The binder covers a patch of beta sheet and bordering loops on its target, a DUF3168 domain-containing protein. Aromatic and aliphatic side chains lie across the strands, with charged ones nearby.

Target sequence: MLPLKVIQQLIKESDLFKQVYIGKLDNKKEKSLGIYHRKSSGTPIKALGGLEHTSYGISPLSLLIHWNKSFVETEDAAIKLFQFLQTKDKAFQIGDTVVRYLSLAVPEPQDVGTDDSGVYEFVIWIDVIYERK

Starting design, a 75-residue minibinder: SERRAAQREAERLYRELRARGASDREIMAAVDASPIARRYRDRLAEQSGLPPRVMGRLLFGLMKRGEPPRFAALD

A model of the two together, with the target as the first chain:
């Protein structure tokens, strides 16, 4: 399983967010992002790796953008993150982890309205293809 | 399918409550309270790893726009 700290570090490189959380957002902090593991679909990832065996893994993730009380500013931040992630189409390394590439699992950021405090949020779904050690 | 049943239930609630003048917040609360729609929301939350209210808002937004859920891969 991919350590989410790898993606936390990657997203910090975008310089978009004040805080990048793993798993649980602090709802009181604007301009933040949460990273969550997604479950696989019903088809095991082994079907993709079965031909070449287990040299790589796929980690499906949800990215929850929690920005501010302006829809326009929040949408702009979501688009900027999406564009930053699009640039990660080549291998890179963070610590001991080699990521081969990211795949964006949606065509655009997904508007999920506001939380109870009126802070706008978007979701981006990604698949991270990484090398197993 | 459970997805289709939940979608139909949410659409029914939206039409009925909107016709009575309910706000978006009121309709979303009613959809969240529906056993069928809530089970689907909770399944999507488990599959996505996201809080159930985030997935509920996503589903409501799609329904409001008249769009089918684009996330069939999560089913």

The binder meets this surface through helices 3 and 4, the loop between them and its tail. Every structure and binding verdict here comes from prediction rather than measurement. Each mutant is built from, and compared with, the best design so far, called the incumbent.

## Mutant 1: positions 50 and 57

With L to Y at position 50 and R to M at position 57, the binder is predicted to grip the target far worse. Its loop residue L50 rests on target Y36, S62 and V123. R57, in helix 4, hydrogen-bonds to the backbone of target V112 and T114 and forms a salt bridge with E121. Tyrosine adds bulk and methionine lacks those polar groups, so either could be responsible. No reliable complex emerges.

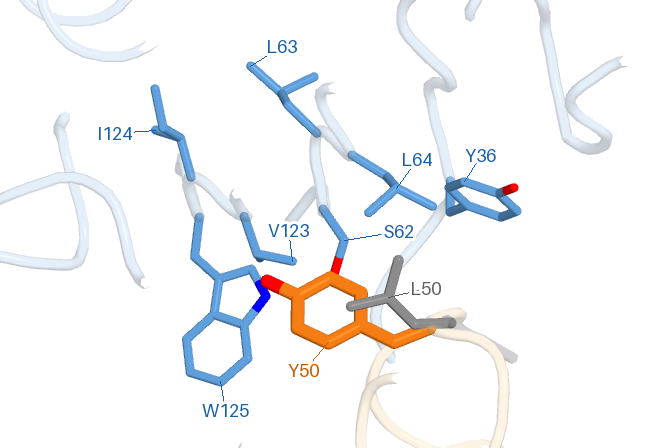
L to Y at position 50, overlaid on the earlier pose near target Y36, S62 and V123, with the old side chain gray, the new orange and target residues blue. Each close-up shows one of several predicted models, with close polar atoms joined by dashes; the discussion ignores those that don't recur across predictions.

## Mutant 2: positions 58 and 74

Should L to T at position 58 and L to Q at position 74 be made, recognition is expected to deteriorate sharply, with no convincing binding arrangement. Both leucines cover target W125, and L58 also meets target V112. Polar replacements probably suit this greasy surface poorly.

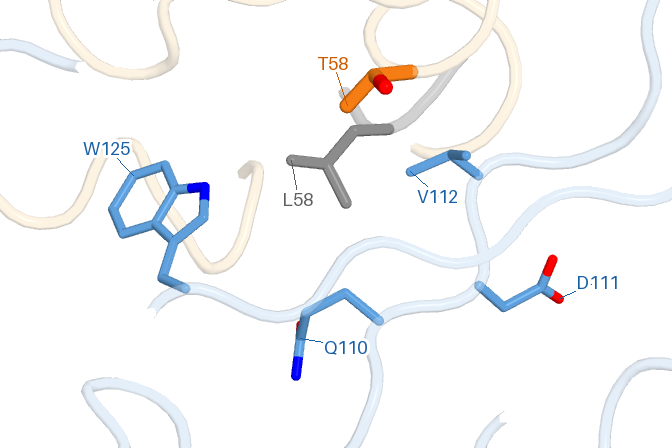
L to T at position 58, near target V112 and W125.

## Mutant 3: positions 49 and 57

Against the incumbent, G to P at position 49 with R to M at position 57 computes as strongly negative for binding. The binder's G49 only grazes target Y36 and H37, but proline may distort its loop, while methionine gives up arginine's polar bonds. The mutant cannot be placed with confidence.

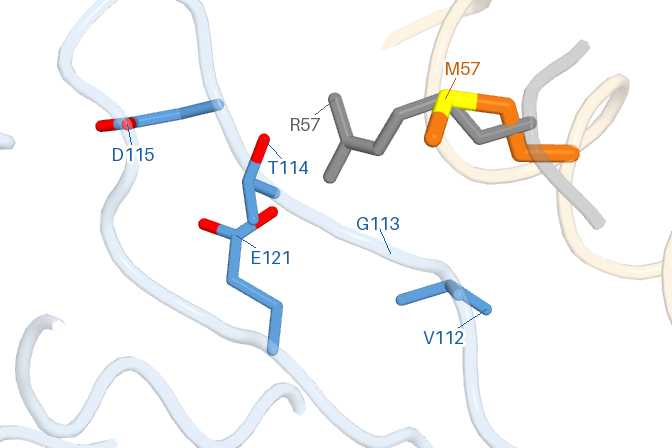
R to M at position 57, near target V112, T114 and E121.

## Mutant 4: positions 48 and 54

In this binder, S to D at position 48 plus V to I at position 54 greatly reduces predicted binding. The backbone of S48, in helix 3, hydrogen-bonds to target S62, and V54, in helix 4, sits against target L64 and V112. Added charge or bulk could be at fault, but there is no dependable structure to inspect. The starting design remains the incumbent.

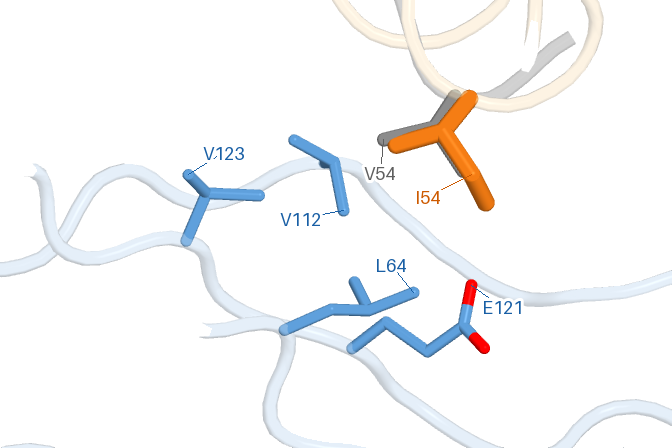
V to I at position 54, near target L64 and V112.

## Mutant 5: positions 46 and 58

If E to D at position 46 and L to Y at position 58 are made, binding is predicted to be better. The shorter D46 keeps the salt bridge to target K39, though it no longer lies against that residue. Y58 retains target V112 and W125 and also reaches Q110, while binder P51 leaves target Y36. The broader ring plausibly helps, but neither change is tested alone. Both carry forward.

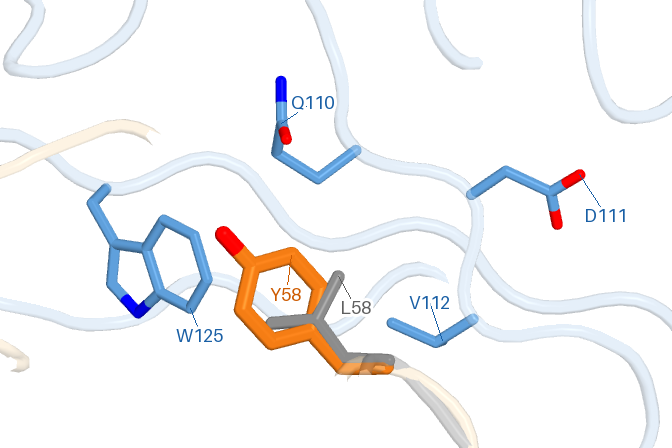
L to Y at position 58, near target Q110, V112 and W125.

## Mutant 6: position 47

With Q to L at position 47, the modelled binder grips the target better. This helix 3 residue keeps its backbone-to-backbone hydrogen bond with target K39 and now nestles against it too. Lysine has a long hydrocarbon stem beneath its charge, which probably suits leucine. Binder R57 stops packing against target V112, and binder F71 leaves target V106, yet this mutant becomes the incumbent.

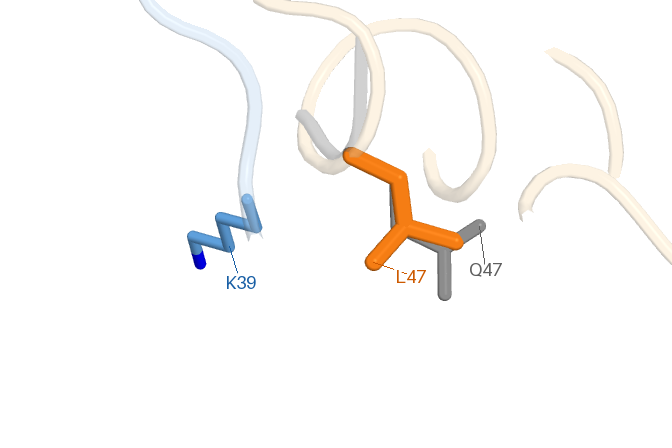
Q to L at position 47, beside target K39.

## Mutant 7: positions 46 and 57

Should D to T at position 46 and R to M at position 57 be made, recognition is expected to deteriorate. The salt bridges to target K39 and E121 go, as do the hydrogen bonds to the target backbone, and both new side chains merely brush the surface. Binder R53 picks up target E121, apparently without making up the difference.

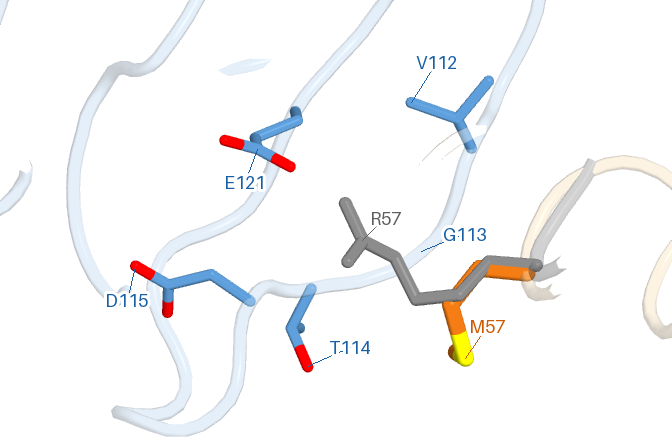
R to M at position 57, near target V112, G113, T114 and E121.

## Mutant 8: position 50

Set against the incumbent, L to F at position 50 computes as strongly negative for binding. L50 by now touches target Y36, S62, L64 and V123. Phenylalanine keeps these and adds L63 and W125, while binder M55 loses target W125. More contact need not mean a better fit: the ring may crowd a site sized for leucine.

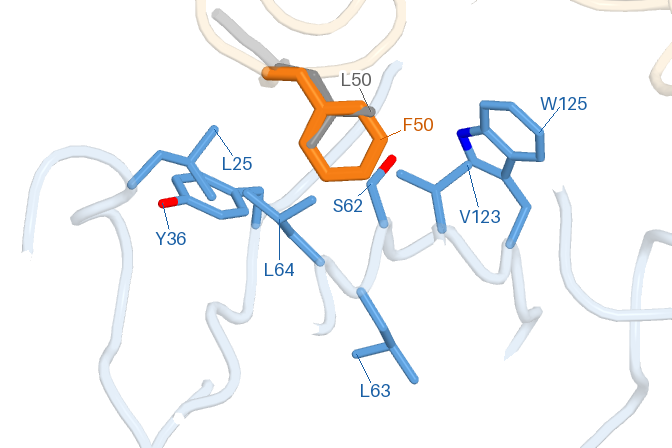
L to F at position 50, among target Y36, L64, V123 and W125.

## Mutant 9: positions 49 and 57

Here, G to F at position 49 with R to V at position 57 severely reduces predicted binding, leaving the binder's placement uncertain. Valine cannot reproduce arginine's bonds to target V112, T114 and E121. Phenylalanine may also fit badly where glycine skims target Y36, H37 and R38.

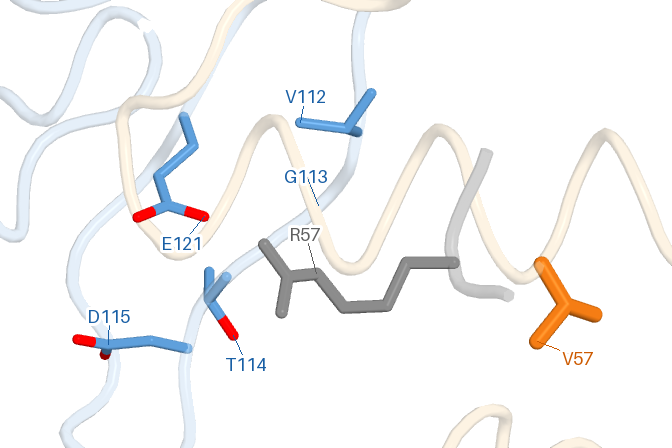
R to V at position 57, overlaid on the earlier pose near target T114 and E121.

## Mutant 10: position 55

If M to F at position 55 is made, binding is expected to be much poorer. Both side chains reach from helix 4 to target W125, so the contacts do not explain the drop. Flexible methionine may fit where a rigid ring cannot.

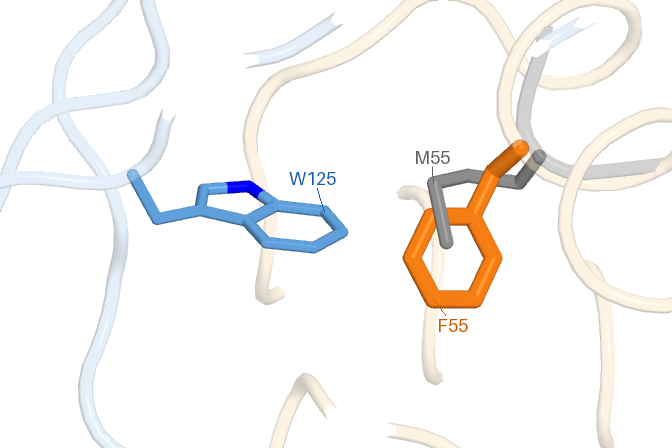
M to F at position 55, beside target W125.

## Mutant 11: position 54

With V to I at position 54 alone, the predicted grip is worse. Isoleucine still meets target L64 and V112. Binder R57 even regains its packing against target V112, and binder Y58 hydrogen-bonds to target Q110. These contacts leave the loss unexplained, though space for the extra carbon may be tight.

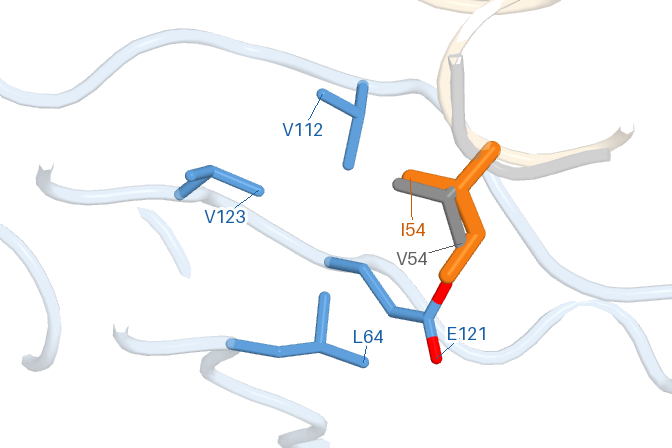
V to I at position 54, near target L64, V112 and V123.

## Mutant 12: position 50

Should L to Y at position 50 be made by itself, recognition is predicted to deteriorate drastically, and no trustworthy complex results. Together with the phenylalanine result, this suggests that the site between target Y36, L64 and V123 accommodates aromatic rings poorly.

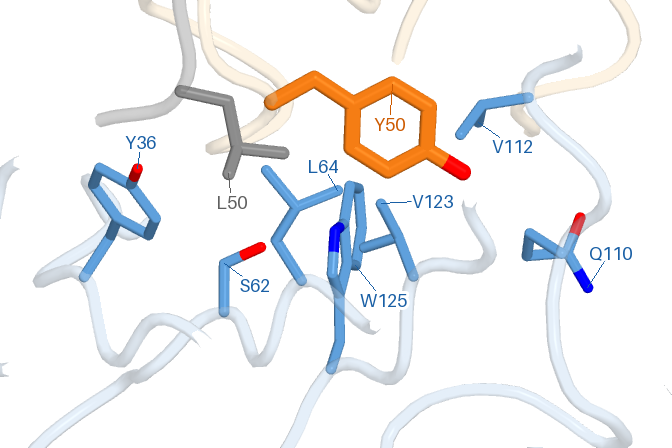
L to Y at position 50, near target Y36, S62, L64 and V123.

## Mutant 13: positions 58 and 70

Compared with the incumbent, Y to L at position 58 plus R to P at position 70 computes as negative for binding. Position 58 loses target Q110. In the tail, R70 lies against target P107 and Q110, whereas proline meets target W125, which binder M55 leaves. Uncovering Q110 may matter, but both changes contribute to that.

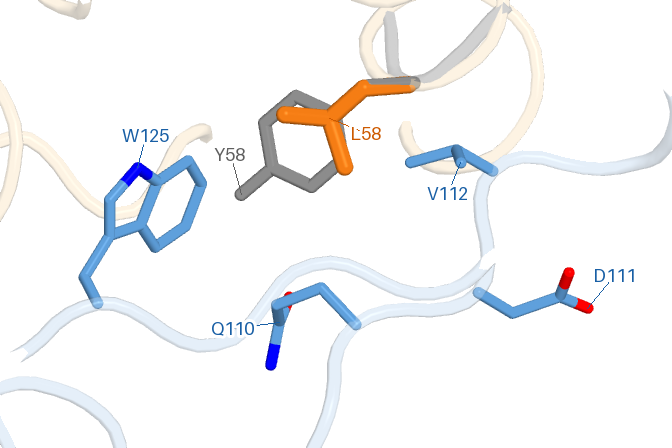
Y to L at position 58, near target Q110, V112 and W125.

## Mutant 14: positions 49 and 71

In this binder, G to Y at position 49 with F to E at position 71 cuts predicted binding steeply and yields no credible docked structure. The incumbent's F71 leans on target R38 and W125. An acid may be unwelcome there, or the loop at 49 may need glycine's flexibility.

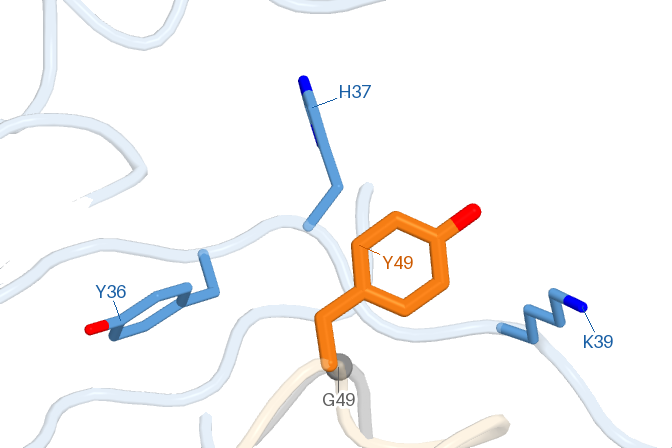
G to Y at position 49, near target Y36, H37 and K39.

## Mutant 15: positions 57 and 58

If R to Y at position 57 and Y to L at position 58 are made, computed binding is far poorer, with no settled placement. Tyrosine cannot form arginine's salt bridge to target E121, and leucine fell short of target Q110 in earlier designs. Both losses may count.

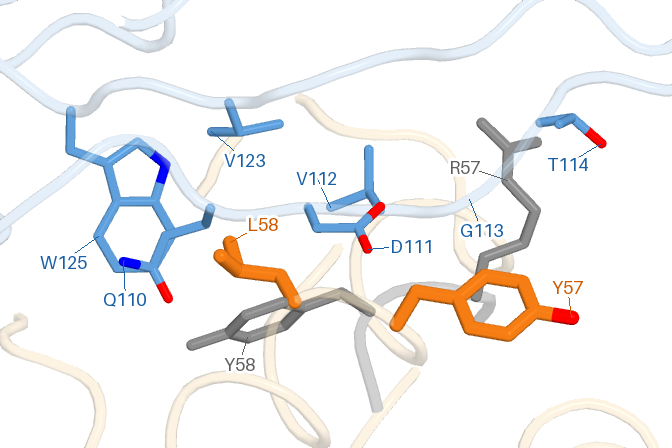
R to Y at position 57 and Y to L at position 58, near target Q110, V112, T114 and W125.

## Mutant 16: positions 48 and 71

With S to T at position 48 and F to R at position 71, the binder is predicted to grip better. T48 keeps the backbone hydrogen bond to target S62 and, with an extra methyl group, reaches W125. R71 only grazes target G42, but binder R70 gains target V106 and W125. Binder L50 also gains W125, while M55 loses it. Repacking around the tryptophan may explain the benefit, though neither change can claim it alone. Both are kept.

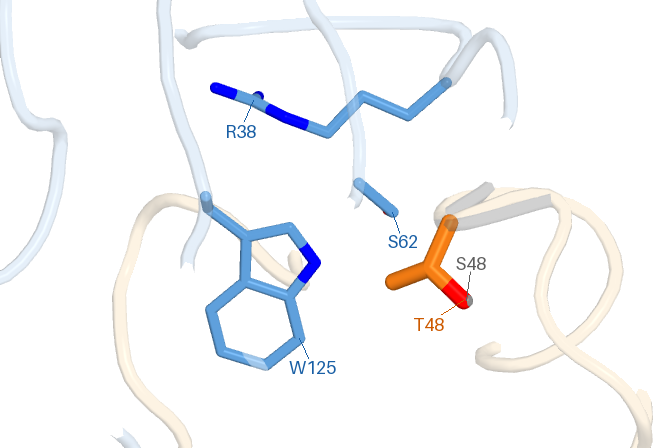
S to T at position 48, near target R38, S62 and W125.

## What the target wants

Mutant 16 is the best design overall, predicted to bind far better than the start. It carries the new residues D46, L47, T48, Y58 and R71.

Final sequence: SERRAAQREAERLYRELRARGASDREIMAAVDASPIARRYRDRLADLTGLPPRVMGRYLFGLMKRGEPPRRAALD

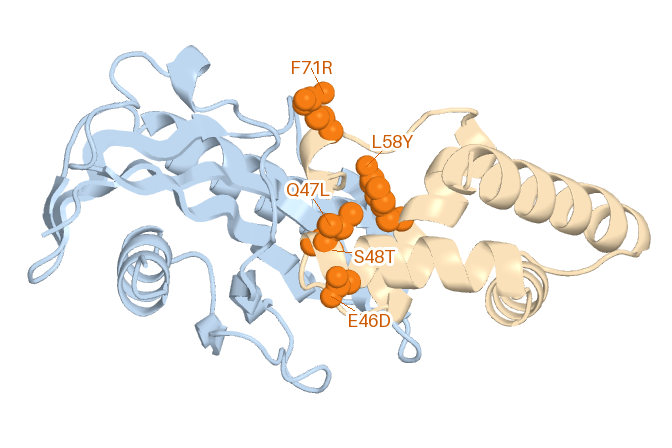
The final complex, with the target pale blue, the binder pale orange and side chains that differ from the start as orange spheres.

The predictions favor a carefully sized hydrophobic centre: leucine at binder position 50 against target Y36 and V123, valine at 54 against target L64 and V112, and tyrosine at 58 across target Q110, V112 and W125. Binder T48, R70, A72 and A73 help surround that tryptophan.

Around this centre, they favor polar anchors: an acid at 46 and leucine at 47 for target K39, arginine at 53 for target D116, and arginine at 57 for target E121 and the nearby backbone.

Single changes argue against aromatic rings at 50, phenylalanine at 55 and isoleucine at 54. Paired changes suggest, less firmly, keeping the binder's G49 and R57 and avoiding acids at 48 and 71 or threonine and glutamine at 58 and 74.